# Designing a minibinder for a Cellulosimicrobium LPD29 protein

A valine on one of the target's helices meets several binder side chains at once, amid a largely nonpolar patch. The target is an LPD29 domain-containing protein from Cellulosimicrobium, and the binder is a 65-residue helical minibinder.

Target sequence: MGAADQIVKVPAVEAARRLRAALRVAFPGQKFSVRTRRSTYGHGLSVRWAGGPTQTAVGAVASAFEGRRSDAMTDCSRPVTVTYAGARVRYLVTDIDVYRVDDEQGE

Starting binder: YSEEEAEILYPILSAMARAYGSRFRRVKEDFERKFREGGGKLSREEFSAIWREFLRIVREEALPQ

Backbone model:
């Protein structure tokens, strides 16, 4: 690959920072916990929140920062490249786990 | 001047258009047109209008009923 096709690799800590900013833009006023965590093959991100947006909505926003994509038909994951600020980026993130916490359904 | 907010909104629009379809896609296309016509930038008024429209759609489609 030539220098003009270079992909910028972004570590998990910066991916988390960008994801926090994105969640503030998409869901202003909603508090999120965004953490990096060690996974088998590197680092993942986890997002937790209570109330507010659906898991589908937060998952959609988080997909802007995915570093790998699973293929359910082959049960394999592959690195992906996305665009950020006009650049081609590969987030060094194995997975992003989004989970909406609901504490009243067990009543 | 929040250049990060302007830089972050477009990837979110792209992702939401993929997940939710045509309403976010229209906002994304409006962003792209104004960005292109503005020579690679948006005025603050243009950005605010796009963001406000984005948030309105989020409130209607992405929050629980």
């Amino acid at each position: 690959m030539g220098a003009a096709d270079q992909i910028v690799k972004v570590p998990a800590v910066e991916a988390a920072r960008r994801l926090r900013a994105a969640l503030r833009v998409a869901f202003p006023g909603q508090k999120f916990s965004v953490r990096t965590r060690r996974s088998t093959y590197g680092h993942g991100l986890s997002v937790r929140w209570a109330g507010g947006p659906t898991q589908t909505a937060v998952g959609a926003v988080a997909s802007a920062f995915e570093g790998r994509r699973s293929d359910a038909m082959t049960d394999c994951s592959r690195p992906v490249t996305v665009t950020y600020a006009g650049a081609r980026v590969r987030y060094l993130v194995t997975d992003i786990d989004v989970y909406r916490v609901d504490d009243e359904q067990g009543e | 001047y929040s250049e990060e907010e302007a830089e972050i909104l477009y990837p979110i629009l792209s992702a939401m258009a993929r997940a939710y379809g045509s309403r976010f896609r229209r906002v994304k296309e409006d962003f792209e047109r104004k960005f292109r016509e503005g020579g690679g930038k948006l005025s603050r008024e243009e950005f605010s209008a796009i963001w406000r429209e984005f948030l309105r759609i989020v409130r209607e489609e992405a929050l629980p009923q």

Nothing here is measured in a lab: structures and outcomes alike are computed.

That valine is Val25. The binder's first helix lies across it, while the third helix and tail reach the target's loops at Phe27–Pro28 and Gly52–Thr54. Each trial alters the template, the best design so far, and is compared with it.

## Trial 1: V58N and P64R

Do V58N and P64R weaken predicted binding?

Result: Yes, greatly. In the template, Val58 on the third helix rests against target Phe27, and Pro64 in the tail lies along target Gly52, Pro53 and Thr54. The variant cannot be placed reliably. Either the polar asparagine or the flexible, charged arginine could spoil a snug contact.

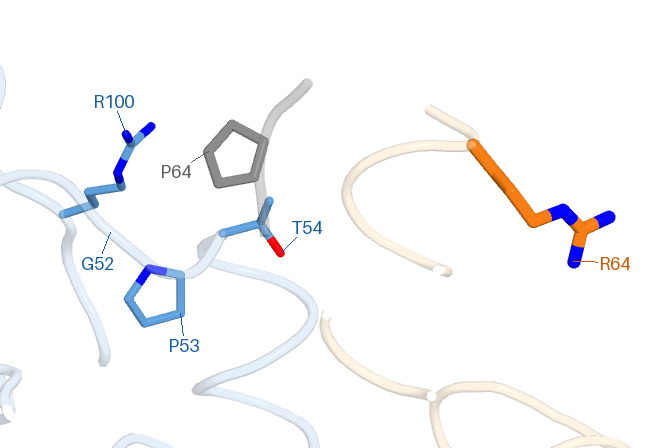
P64R overlaid on the template's pose near target Gly52, Pro53, Thr54 and Arg100, with the old side chain gray, the new orange and target residues blue. Dashes in these pictures mark polar contacts in a single prediction; only those that persist from model to model count as bonds in the text.

## Trial 2: F54V and L63Y

After F54V and L63Y, is the binder expected to bind more or less avidly?

Result: Far less avidly, it seems. Phe54 on the third helix touches target Ala26, and Leu63 in the tail touches target Pro53. The variant's position is uncertain. Valine is smaller than phenylalanine and less suited to helices, but this pair cannot isolate a cause.

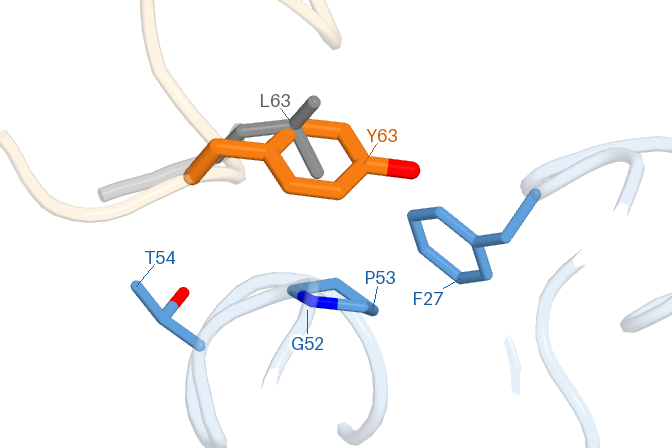
L63Y beside target Phe27, Gly52, Pro53 and Thr54.

## Trial 3: I8E and Y20H

What is the net predicted effect of I8E and Y20H?

Result: A large loss in binding, with no dependable arrangement. On the template's first helix, Ile8 nestles among target Arg18, Ala21, Ala22, Val25, Phe65 and Tyr84, while Tyr20 hydrogen-bonds to the backbone of target Ala57. Burying glutamate in Ile8's mostly nonpolar pocket is probably costly, though histidine may contribute.

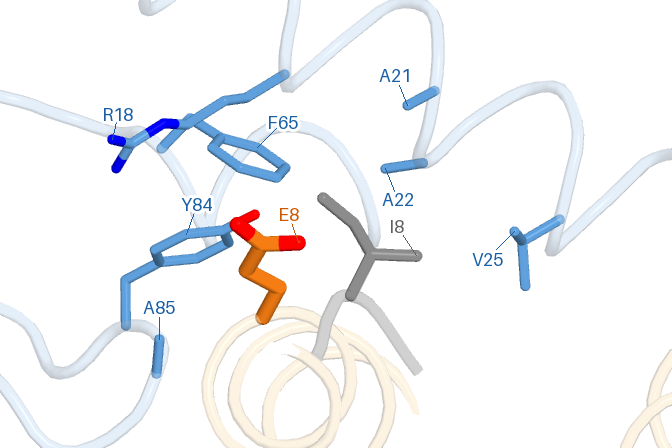
I8E overlaid on the template's pose among target Arg18, Ala21, Ala22, Val25, Phe65, Tyr84 and Ala85.

## Trial 4: I12E

Will I12E let the binder engage the target more strongly?

Result: No, much less strongly in the prediction, which finds no trustworthy fit. Ile12, a helical turn beyond Ile8, sits against target Ala22, Val25 and Val61. Their side chains cannot compensate a buried charge, which likely explains why this substitution alone does such damage.

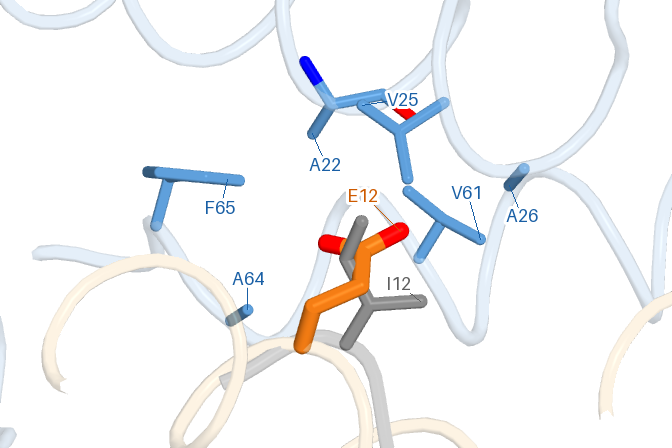
I12E overlaid on the template's pose near target Ala22, Val25, Ala26, Val61, Ala64 and Phe65.

## Trial 5: P11N and Y20R

If you tried P11N and Y20R, what would you anticipate for binding?

Result: A steep predicted decline, leaving the binding geometry unresolved. Pro11 on the first helix only grazes target Ala64, Thr83 and Tyr84, whereas Tyr20 leans on target Ala57. Both rings give way to flexible polar side chains, and either loss could matter.

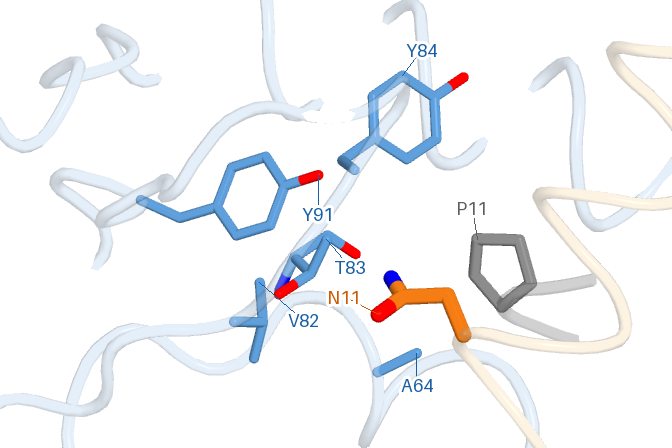
P11N near target Ala64, Val82, Thr83, Tyr84 and Tyr91.

## Trial 6: I12V and A19E

Does the I12V and A19E variant outperform the template at predicted binding?

Result: No, it badly underperforms and cannot be positioned with confidence. Valine may underfill Ile12's space against target Ala22, Val25 and Val61. Glutamate adds bulk and charge where Ala19, further along the first helix, just brushes target Ala60. Their effects cannot be separated.

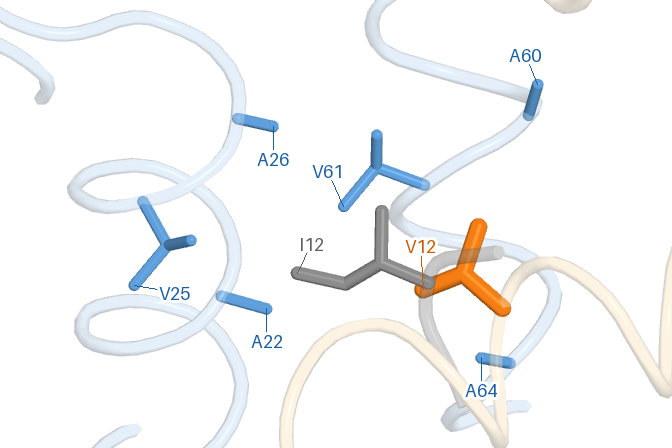
I12V near target Ala22, Val25, Ala26, Ala60, Val61 and Ala64.

## Trial 7: V27L

Does V27L weaken modelled binding?

Result: No, binding looks unaffected. Position 27 lies on the binder's second helix, where neither valine nor leucine keeps lasting contact with the target. The starting design remains the template.

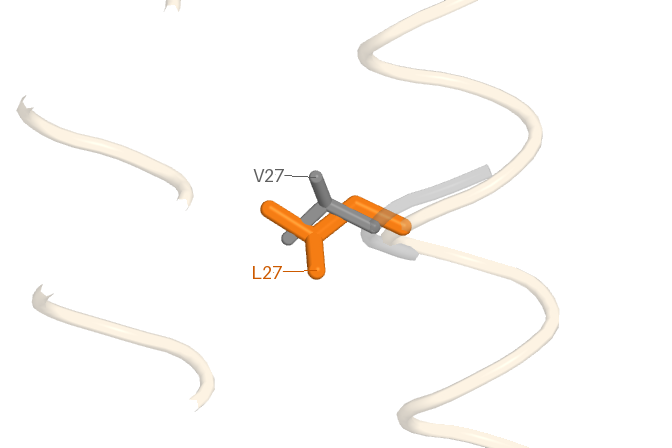
V27L, with no target residue close enough to draw.

## Trial 8: W51H

After W51H, is the binder predicted to bind more or less avidly?

Result: More avidly, it seems, and this variant becomes the template. Like tryptophan, histidine on the third helix touches target Val25 and hydrogen-bonds to its backbone. Binder Leu9 now also reaches Val25, and Leu63 reaches target Phe27. The smaller ring may let its neighbors settle closer.

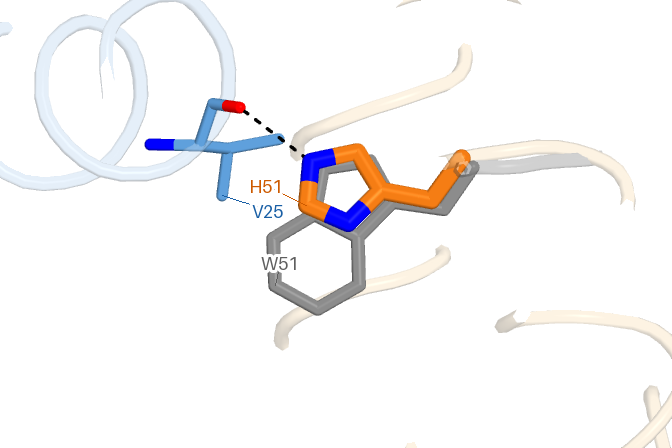
W51H beside target Val25.

## Trial 9: P11M

What is the net effect on computed binding when the template takes P11M?

Result: A net loss. Methionine lies against target Ala64 and Phe65, where proline makes only light contact nearby. However, binder Ile8 loses target Arg18 and Tyr84, and binder Glu4 nears the like-charged target Glu14. Despite new hydrogen bonds elsewhere, the longer side chain may unseat the first helix.

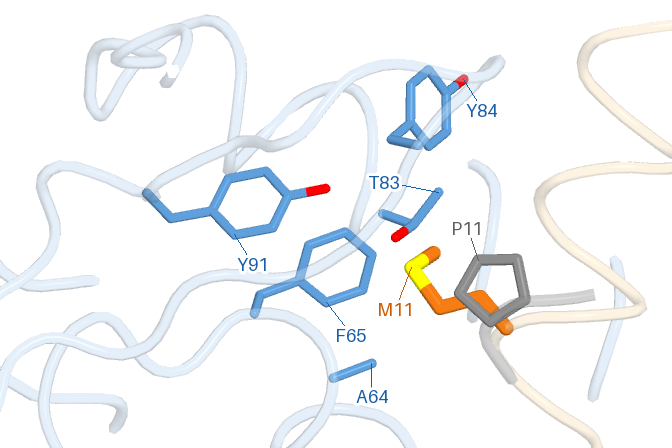
P11M near target Ala64, Phe65, Thr83, Tyr84 and Tyr91.

## Trial 10: L55Y

Will L55Y let the binder engage the target more strongly?

Result: No, far less strongly, according to the prediction. Leucine and tyrosine at this third-helix position both touch target Pro28, so the contacts do not explain the drop. The larger, stiffer side chain may simply fit poorly.

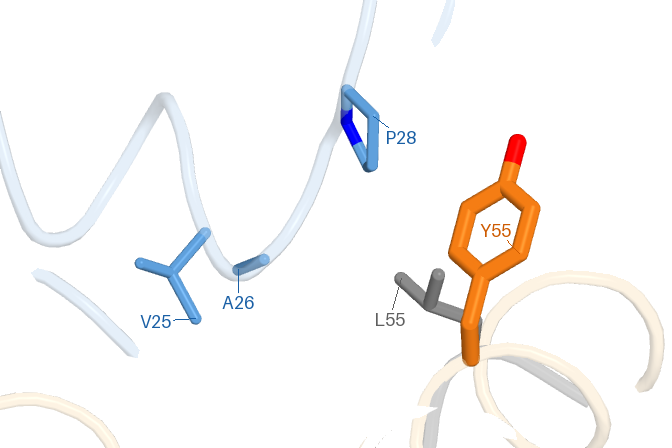
L55Y beside target Val25, Ala26 and Pro28.

## Trial 11: I12L and L55Q

What would you anticipate for binding if you tried I12L and L55Q?

Result: A predicted decline. Leu12 keeps isoleucine's partners and adds target Ala26. Gln55 still touches target Pro28 and hydrogen-bonds to the backbone of target Val25 and Ala26. Yet binder Leu9 and His51 stop nestling against Val25, which may outweigh those gains. Neither substitution is isolated.

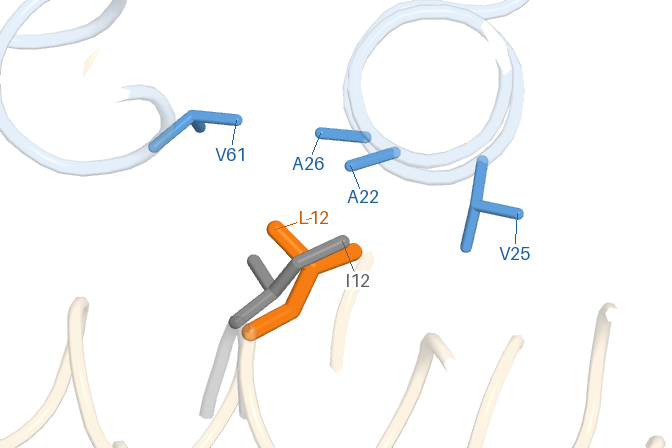
I12L among target Ala22, Val25, Ala26 and Val61.

## Trial 12: A15L

Does the A15L variant outperform the template in modelled binding?

Result: No, it underperforms. Leucine touches target Ala64 just as alanine does, but binder Ile8 loses target Arg18 and Tyr84, and Ile12 loses target Ala22. Although Glu4 and Tyr20 gain hydrogen bonds, the added bulk probably props the first helix away from its pocket.

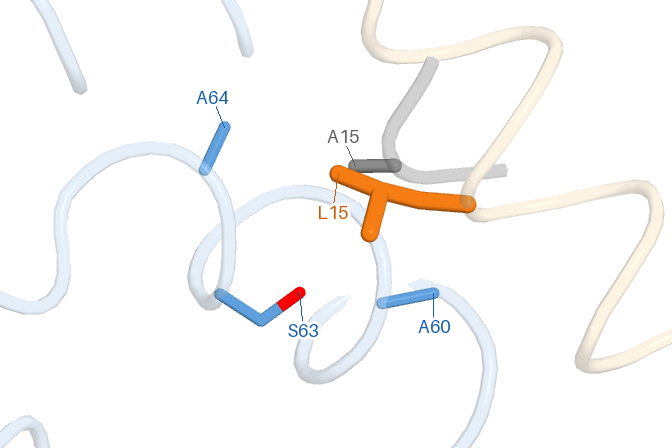
A15L near target Ala60, Ser63 and Ala64.

## Trial 13: P11F and A62T

Do P11F and A62T weaken predicted binding?

Result: Yes, they do. Phe11 spreads well beyond proline's reach, over target Ala64, Phe65, Val82, Thr83, Tyr84 and Tyr91. At the third helix's end, Thr62 touches target Ala57 but lacks alanine's backbone hydrogen bond to target Thr54. Binder Ile12 and His51 also lose their close fit to target Val25. Either substitution could be responsible.

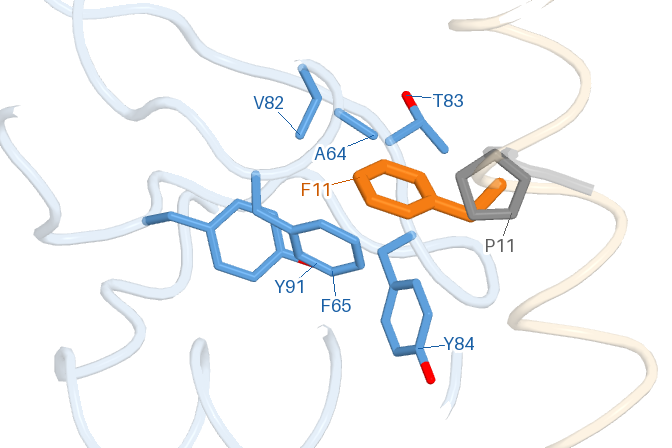
P11F among target Ala64, Phe65, Val82, Thr83, Tyr84 and Tyr91.

## Trial 14: Y20F

After Y20F, should the binder bind more or less avidly?

Result: Apparently neither; predicted binding looks unchanged. Phenylalanine gives up the hydrogen bond to target Ala57 but rests against it and target Thr56. The hydroxyl therefore seems dispensable, and the template keeps tyrosine.

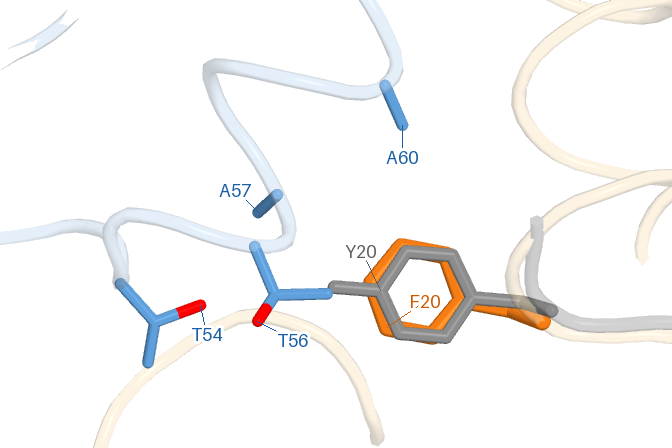
Y20F near target Thr54, Thr56, Ala57 and Ala60.

## Trial 15: F54L and L63Y

What is the net predicted effect of F54L and L63Y?

Result: A net gain in binding, and both substitutions join His51 in the template. Leu54 gives up phenylalanine's contact with target Ala26. Tyr63 lies over target Gly52 and Pro53, where leucine touches Phe27 and Pro53. Other contacts shift too, with binder Glu5 gaining target Val25 as Leu9 loses it.

A flat ring plausibly suits this glycine–proline surface, but neither substitution earns credit alone. Tyr63 also appears in trial 2, so that loss may reflect Val54 or the earlier template's Trp51.

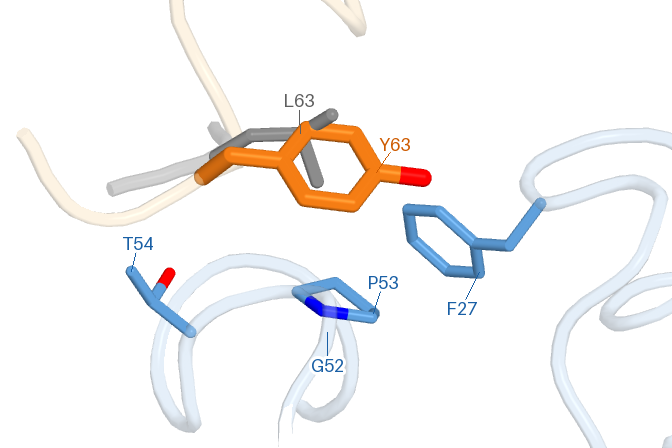
L63Y beside target Phe27, Gly52, Pro53 and Thr54.

## Trial 16: P64M

Will P64M let the binder engage the target more strongly?

Result: No, less strongly in the model. Proline sits against target Thr54, which methionine only skims, although binder Tyr63 gains target Phe27. Proline's rigidity may help hold the tail in place.

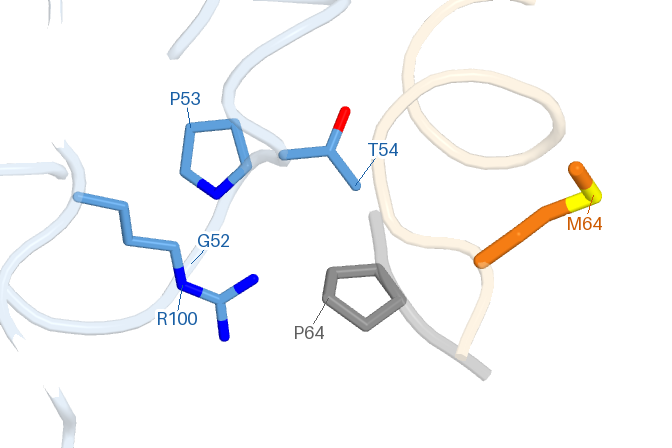
P64M near target Gly52, Pro53, Thr54 and Arg100.

## What this target wants from a binder

The best design comes from trial 15 and carries W51H, F54L and L63Y. Its interface is confidently modelled, and its predicted binding far exceeds the starting design's.

Final binder: YSEEEAEILYPILSAMARAYGSRFRRVKEDFERKFREGGGKLSREEFSAIHRELLRIVREEAYPQ

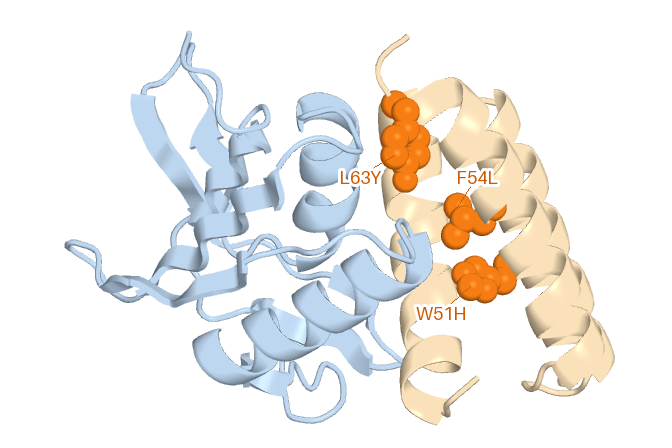
The whole final complex, with the target pale blue, the binder pale orange and side chains that differ from the start as orange spheres.

On the binder's first helix, the predictions favor nonpolar isoleucines at 8 and 12 around target Val25, compact residues at 11 and 15, and tyrosine or phenylalanine at 20. On the third helix, they favor histidine over tryptophan at 51, hydrogen-bonded to Val25's backbone, and leucine at 55 against target Pro28. The best design also keeps Val58 against target Phe27 and Ala62's backbone bond to target Thr54, though neither is tested alone. Leu54 and Tyr63 are favored as a pair, with proline at 64.

The predictions disfavor charge in the nonpolar patch, extra bulk at 11, 15 or 55, and a flexible replacement for Pro64. New contacts seem to be a poor bargain when they loosen the fit of Ile8 and Ile12.